# Mutational analysis of a minibinder against a gammaproteobacterial transcriptional regulator

The target was a transcriptional regulator from Gammaproteobacteria.

Target sequence: MKRPVHLPLYHEFLELFDNYEIQNWEAKQFWEKLNINQIYRNDKTKRLMYSGLKVLIRFQYLEVNHETSRKNVFSYTETPRMNELRNRTKKQKLEEIFSKKKTEFLDQIKDKENNIEFLESLLSDDKTLEKYFINHKETMENDIKNIKSNIKLMDDIMNK

Starting binder sequence: MSIYERAHAGSEELAEVAKEKNVTDKEEFARYAHELMKKHGAPGISSRTILFAFNMYLDGLKE

Predicted starting complex, target first:
Amino acid sequence: MKRPVHLPLYHEFLELFDNYEIQNWEAKQFWEKLNINQIYRNDKTKRLMYSGLKVLIRFQYLEVNHETSRKNVFSYTETPRMNELRNRTKKQKLEEIFSKKKTEFLDQIKDKENNIEFLESLLSDDKTLEKYFINHKETMENDIKNIKSNIKLMDDIMNK
Amino acid sequence: MSIYERAHAGSEELAEVAKEKNVTDKEEFARYAHELMKKHGAPGISSRTILFAFNMYLDGLKE
Repeated sequence: MKRPVHLPLYHEFLELFDNYEIQNWEAKQFWEKLNINQIYRNDKTKRLMYSGLKVLIRFQYLEVNHETSRKNVFSYTETPRMNELRNRTKKQKLEEIFSKKKTEFLDQIKDKENNIEFLESLLSDDKTLEKYFINHKETMENDIKNIKSNIKLMDDIMNK
Repeated sequence: MSIYERAHAGSEELAEVAKEKNVTDKEEFARYAHELMKKHGAPGISSRTILFAFNMYLDGLKE
């Protein structure tokens, strides 16, 4: 049975490729740039990195540049196939950021609407209280308006 | 074992189980990925990482 294929440090390599173009890198540059917790920067994890580099070469995401390689020190350069791993365009990355921010904004709107409803319930009990609440209520209403404007801006950016 | 070693073990078993079960469906592969990565103490694998693992697994079948 043929050996199943897997990539050591999948997440760390994907994150690295999102942030860097790989041109004439040596293994030390991969090691320095992989987002590995400092307490685990040890020989075992480093061997996983080397194993991952072999897999990336095997499937032609990386190649060894023979013109810049030295004996015992390989020079790695990405291939056009690397773009398959970078399945996140700048637009897709922005969409993910905006989606998270939009959720946060909608939660803020809901909280402010709940607070406004609370103040309105107090006013239904005694309308003379309005003078104590009016500035706070207006502030929250303006905040909601501004948050909605930010949501619309994000939607407009993504539709262009 | 570090989180990196646990994730590696999970990805190894994922590839082995998927090949044993002759998995060709992305959603089925993803269910195994979540199950096996959690089993090995490395939960929270992203959909992007699963897709990458699935594509690598499919390429490995062509050999």

All structures and effects on binding reported here were computed, not measured.

## 1. Position 8, H to D

The calculation strongly favored H to D at position 8, in helix 1 of the binder. The histidine had rested against target H6, P8 and L48. Aspartate kept the P8 and L48 contacts and formed hydrogen bonds with H6, including through the backbone. A short hydrogen-bond acceptor probably suited this target loop better than a ring that only lay against it. This candidate became the parent for further mutations.

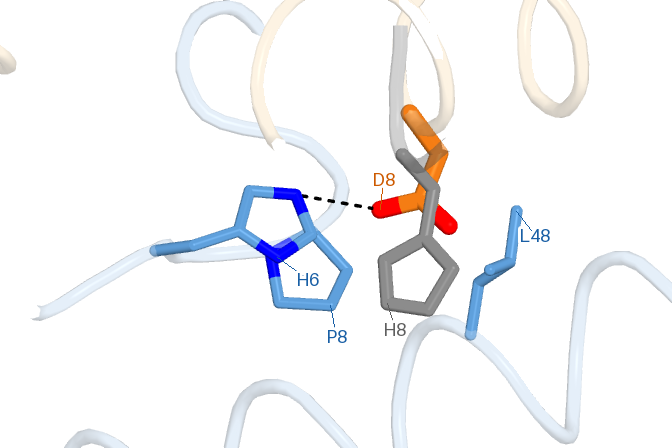
H to D at binder position 8, with the old side chain in gray, the new one in orange, and target H6, P8 and L48 in blue. Throughout, dashed lines are the polar contacts of just the one model drawn; a bond that most other predictions lack is treated as absent in the text.

## 2. Position 11, S to A

S to A at position 11, in helix 1, was essentially neutral and was not kept. Alanine replaced the hydrogen bond to target H6 with simple packing and still touched target Y10, while binder M56 lost contact with target Y61. The serine hydroxyl appeared dispensable.

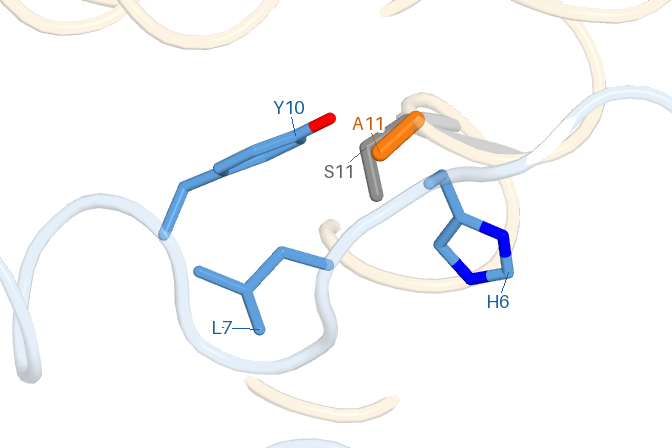
S to A at binder position 11, with target H6, L7 and Y10.

## 3. Position 55, N to E

In helix 3, N to E at position 55 made little difference, and the parent stood. Glutamate gave up hydrogen bonds to target T89 and Q92 but formed a salt bridge with target R88, against which both side chains packed. Binder M56 also reached target V55. The new charge pair may have offset the lost bonds.

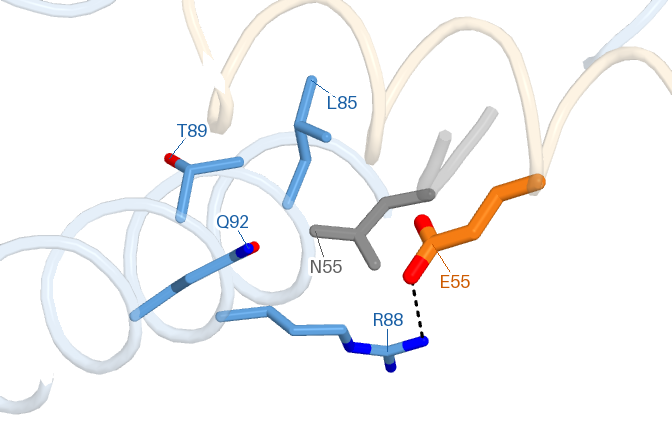
N to E at binder position 55, with target L85, R88, T89 and Q92.

## 4. Position 48, R to E

R to E at position 48, in helix 3, was neither favored nor disfavored and was set aside. Arginine had touched target L14 and K93 and formed a salt bridge with target D18. Glutamate instead lay against target T89, Q92 and K93, near the like charge of E96. New hydrogen bonds from binder K26 to target Q92 and binder S47 to target E96 possibly compensated for the charge reversal.

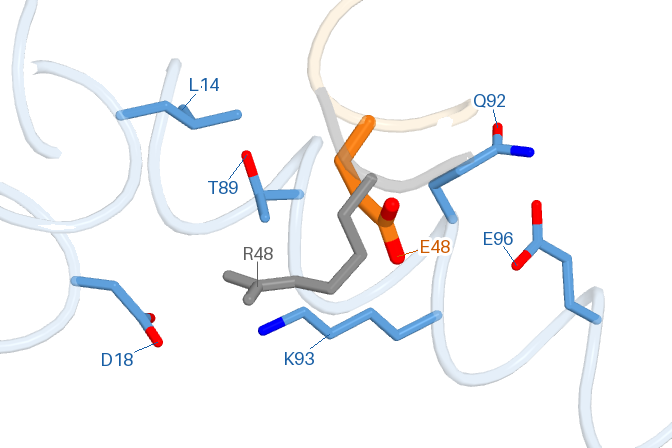
R to E at binder position 48, with target L14, D18, T89, Q92, K93 and E96.

## 5. Position 2, S to W

S to W at position 2, in the binder's N-terminal loop, was strongly disfavored and was discarded. Tryptophan kept serine's contact with target Y40 and added target K44, but binder Y4 no longer packed against target N37. The bulky indole may have disturbed the seating of Y4, although these modest changes did not explain so large a penalty.

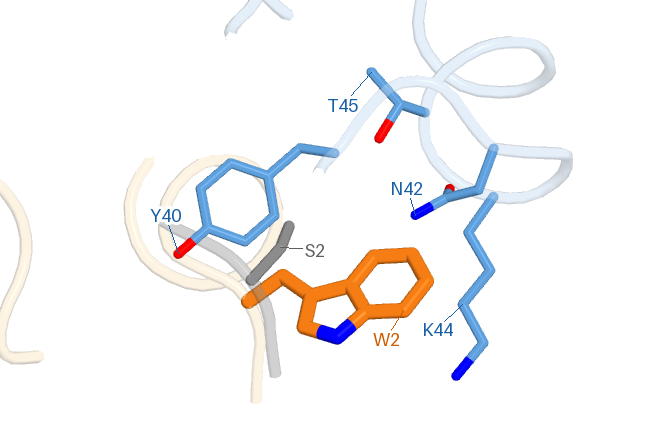
S to W at binder position 2, with target Y40, N42, K44 and T45.

## 6. Position 48, R to K

R to K at position 48 was favored by the calculation. Lysine preserved the contact with target L14 and the salt bridge with target D18, and leaned on target T89 instead of K93. Binder S47 gained a hydrogen bond to target E96. Glutamate had also produced the T89 and E96 contacts without benefit, so the advantage plausibly came from gaining them while keeping a positive charge beside D18. This candidate, carrying D8 and K48, became the parent.

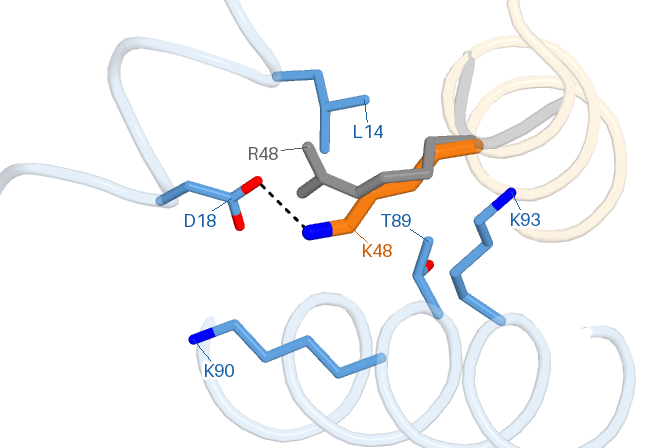
R to K at binder position 48, with target L14, D18, T89, K90 and K93.

## 7. Position 55, N to G

The calculation disfavored N to G at position 55, so asparagine stayed. Glycine lost the hydrogen bonds to target T89 and Q92 and only grazed target R88. Elsewhere, binder D8 and S11 lost hydrogen bonds to target H6, as did binder S47 to target K93, although binder E16 and D59 gained contacts. Losing the polar side chain without a substitute interaction was a likely cause, perhaps compounded by glycine's low helix propensity.

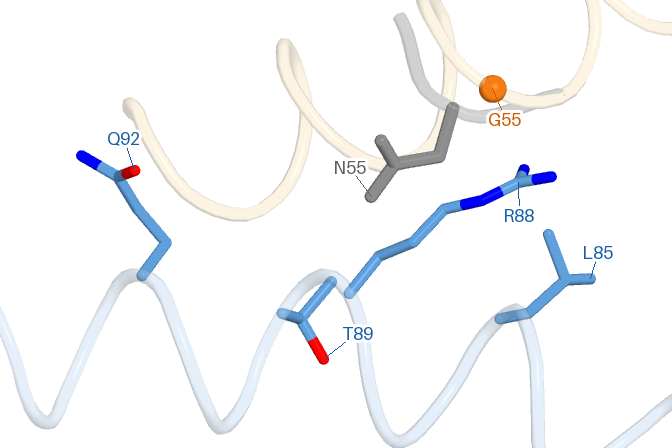
N to G at binder position 55, with target L85, R88, T89 and Q92.

## 8. Position 8, D to Y

D to Y at position 8 was heavily disfavored and was dropped. Tyrosine still hydrogen-bonded to target H6 and touched target P8 and L48, but the backbone bond to H6 disappeared. So did the hydrogen bonds from binder S11 to target H6 and from binder S47 to target K93 and E96. The large ring seemed to shift the binder in a way that added packing at target P4 and F59 could not repay.

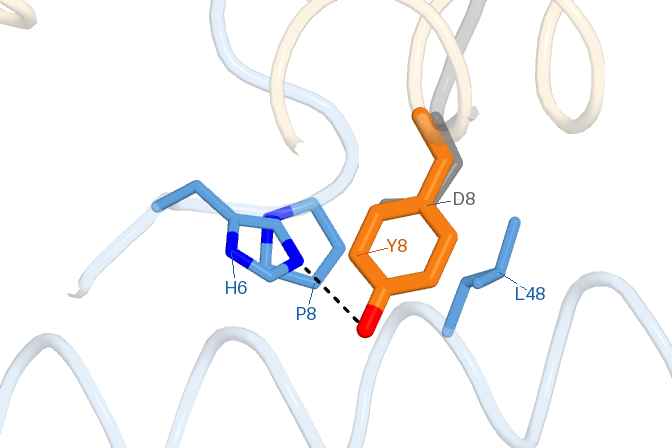
D to Y at binder position 8, with target H6, P8 and L48.

## 9. Position 8, D to L

The candidate with D to L at position 8 was also strongly disfavored and did not replace the parent. It could not be placed reliably on the target, so its contacts were unknown. Leucine resembles aspartate in shape but has no side-chain acceptor, suggesting that the site beside target H6 needed more than packing.

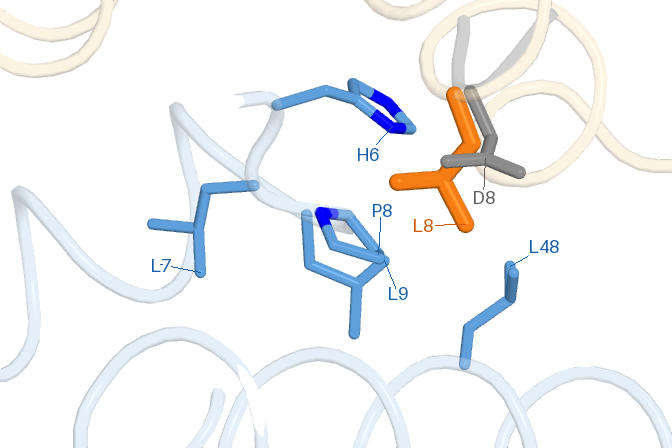
D to L at binder position 8, overlaid on the parent's pose, with target H6, L7, P8, L9 and L48.

## 10. Position 8, D to H

The reversion D to H at position 8 was disfavored by a wide margin, and aspartate was retained. Histidine again lay against target H6, P8 and L48 without hydrogen bonding, and binder S11 and S47 lost the same bonds as with tyrosine. The predicted advantage of aspartate thus held with lysine at position 48.

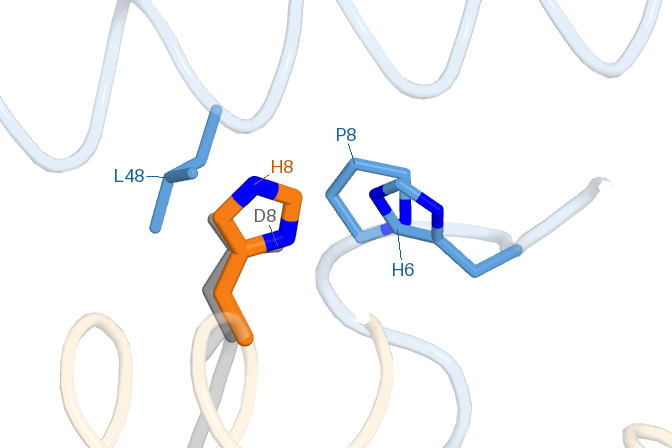
D to H at binder position 8, with target H6, P8 and L48.

## 11. Position 63, E to D

At the binder's C terminus, E to D at position 63 left predicted binding about the same and was not adopted. Glutamate had only brushed target K2, whereas aspartate made a backbone hydrogen bond with it and a salt bridge with target R81. Such contacts may be worth little at a potentially mobile chain end.

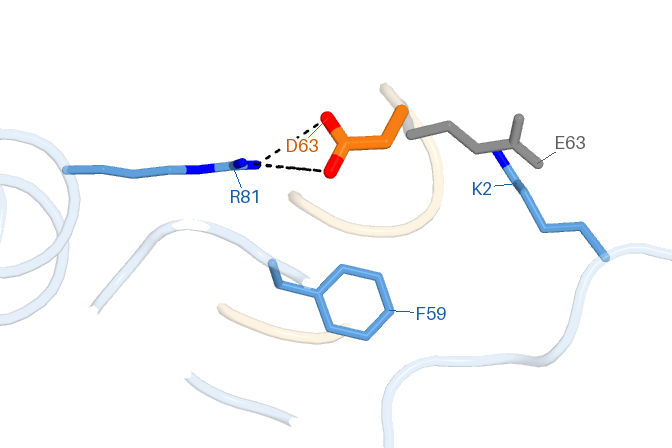
E to D at binder position 63, with target K2, F59 and R81.

## 12. Position 51, L to I

The calculation was indifferent to L to I at position 51, in helix 3, and the parent was unchanged. Isoleucine kept leucine's contacts with target Q92 and K93 and added T89, while binder D59 no longer sat near the like charge of target E84. Either aliphatic side chain appeared adequate against this target helix.

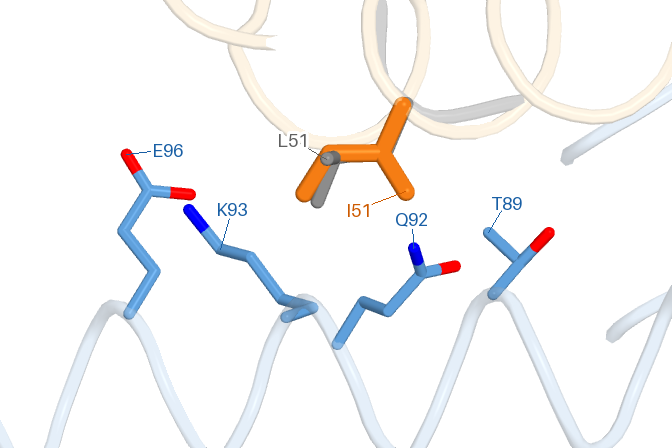
L to I at binder position 51, with target T89, Q92, K93 and E96.

## 13. Position 5, E to D

E to D at position 5, in helix 1, came out level with the parent and was not carried forward. The shorter acid added a salt bridge to the existing contact with target K44, but binder D8 lost its packing against target P8. These effects may have cancelled.

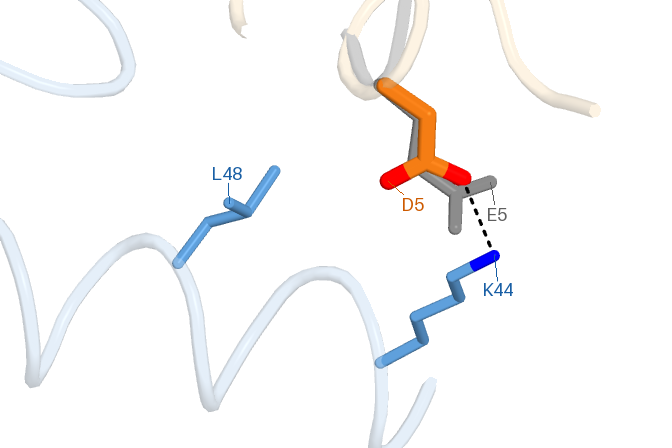
E to D at binder position 5, with target K44 and L48.

## 14. Position 55, N to Y

N to Y at position 55 was disfavored by the calculation and was discarded. Tyrosine stayed against target R88 but lost the hydrogen bonds to target T89 and Q92, and the changes elsewhere matched those seen with glycine. Similar results from such different sizes, together with the tolerance for glutamate, pointed to a need for a polar interaction here.

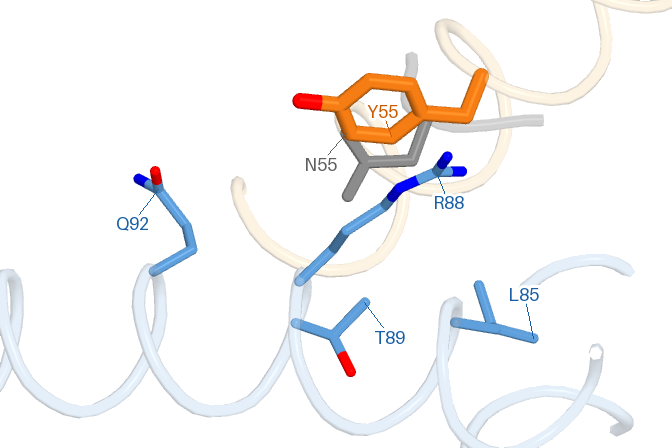
N to Y at binder position 55, with target L85, R88, T89 and Q92.

## 15. Position 19, K to E

K to E at position 19, in helix 1, had no appreciable effect, and lysine remained. Glutamate still touched target P4 but lost the hydrogen bond to the backbone of target K2, and binder D8 lost contact with target P8. The bond to the target's N-terminal segment apparently contributed little.

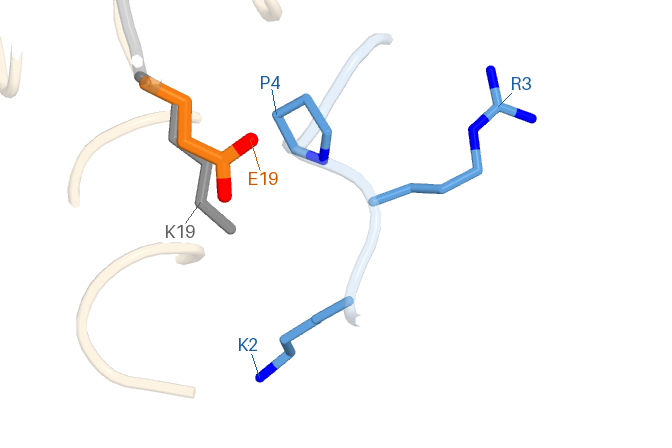
K to E at binder position 19, with target K2, R3 and P4.

## 16. Position 52, F to E

The calculation strongly disfavored F to E at position 52, in helix 3, and the parent was kept. Phenylalanine had nestled among target L7, Y10, L14, F17 and L85. No dependable arrangement of the complex emerged for glutamate, presumably because it removed the aromatic anchor and offered a charge to a hydrophobic pocket.

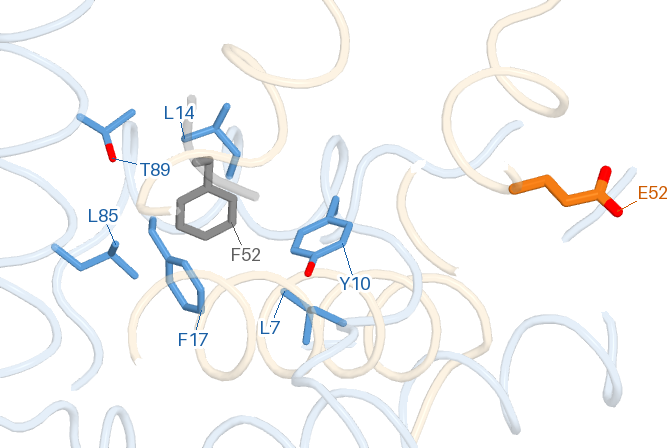
F to E at binder position 52, overlaid on the parent's pose, with target L7, Y10, L14, F17, L85 and T89.

## Final design and target preferences

Candidate 6 was the best overall, combining H to D at position 8 with R to K at position 48. It was strongly favored over the starting design, and its interface was predicted with confidence.

Final binder sequence: MSIYERADAGSEELAEVAKEKNVTDKEEFARYAHELMKKHGAPGISSKTILFAFNMYLDGLKE

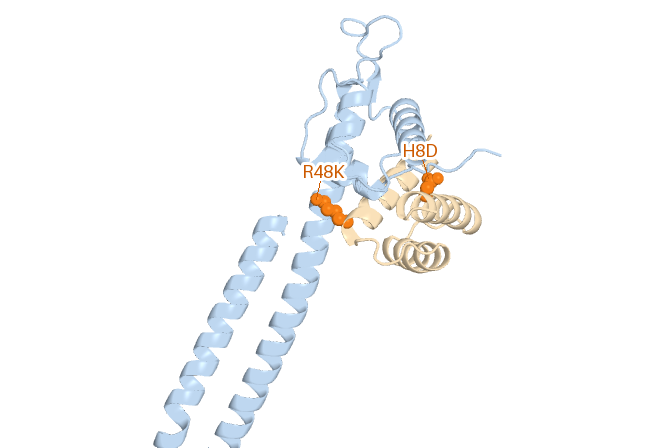
The final complex, with the target in pale blue, the binder in pale orange and the side chains that differ from the start as orange spheres.

The predictions most clearly favored a short acid, aspartate, at binder position 8 to hydrogen-bond with target H6, and retention of F52 in the hydrophobic pocket around target Y10, L14 and L85. They preferred lysine at position 48, paired with target D18. At position 55 they favored a polar side chain, either asparagine bonding to target T89 and Q92 or glutamate pairing with target R88. Binder Y4 and M56 also packed extensively in the model but were not mutated.

The calculation argued against histidine, tyrosine or leucine at position 8, glutamate at 52, glycine or tyrosine at 55, and tryptophan at 2. It tolerated the mutations tried at positions 5, 11, 19, 51 and 63, and added salt bridges at 5 and 63 did not improve predicted binding.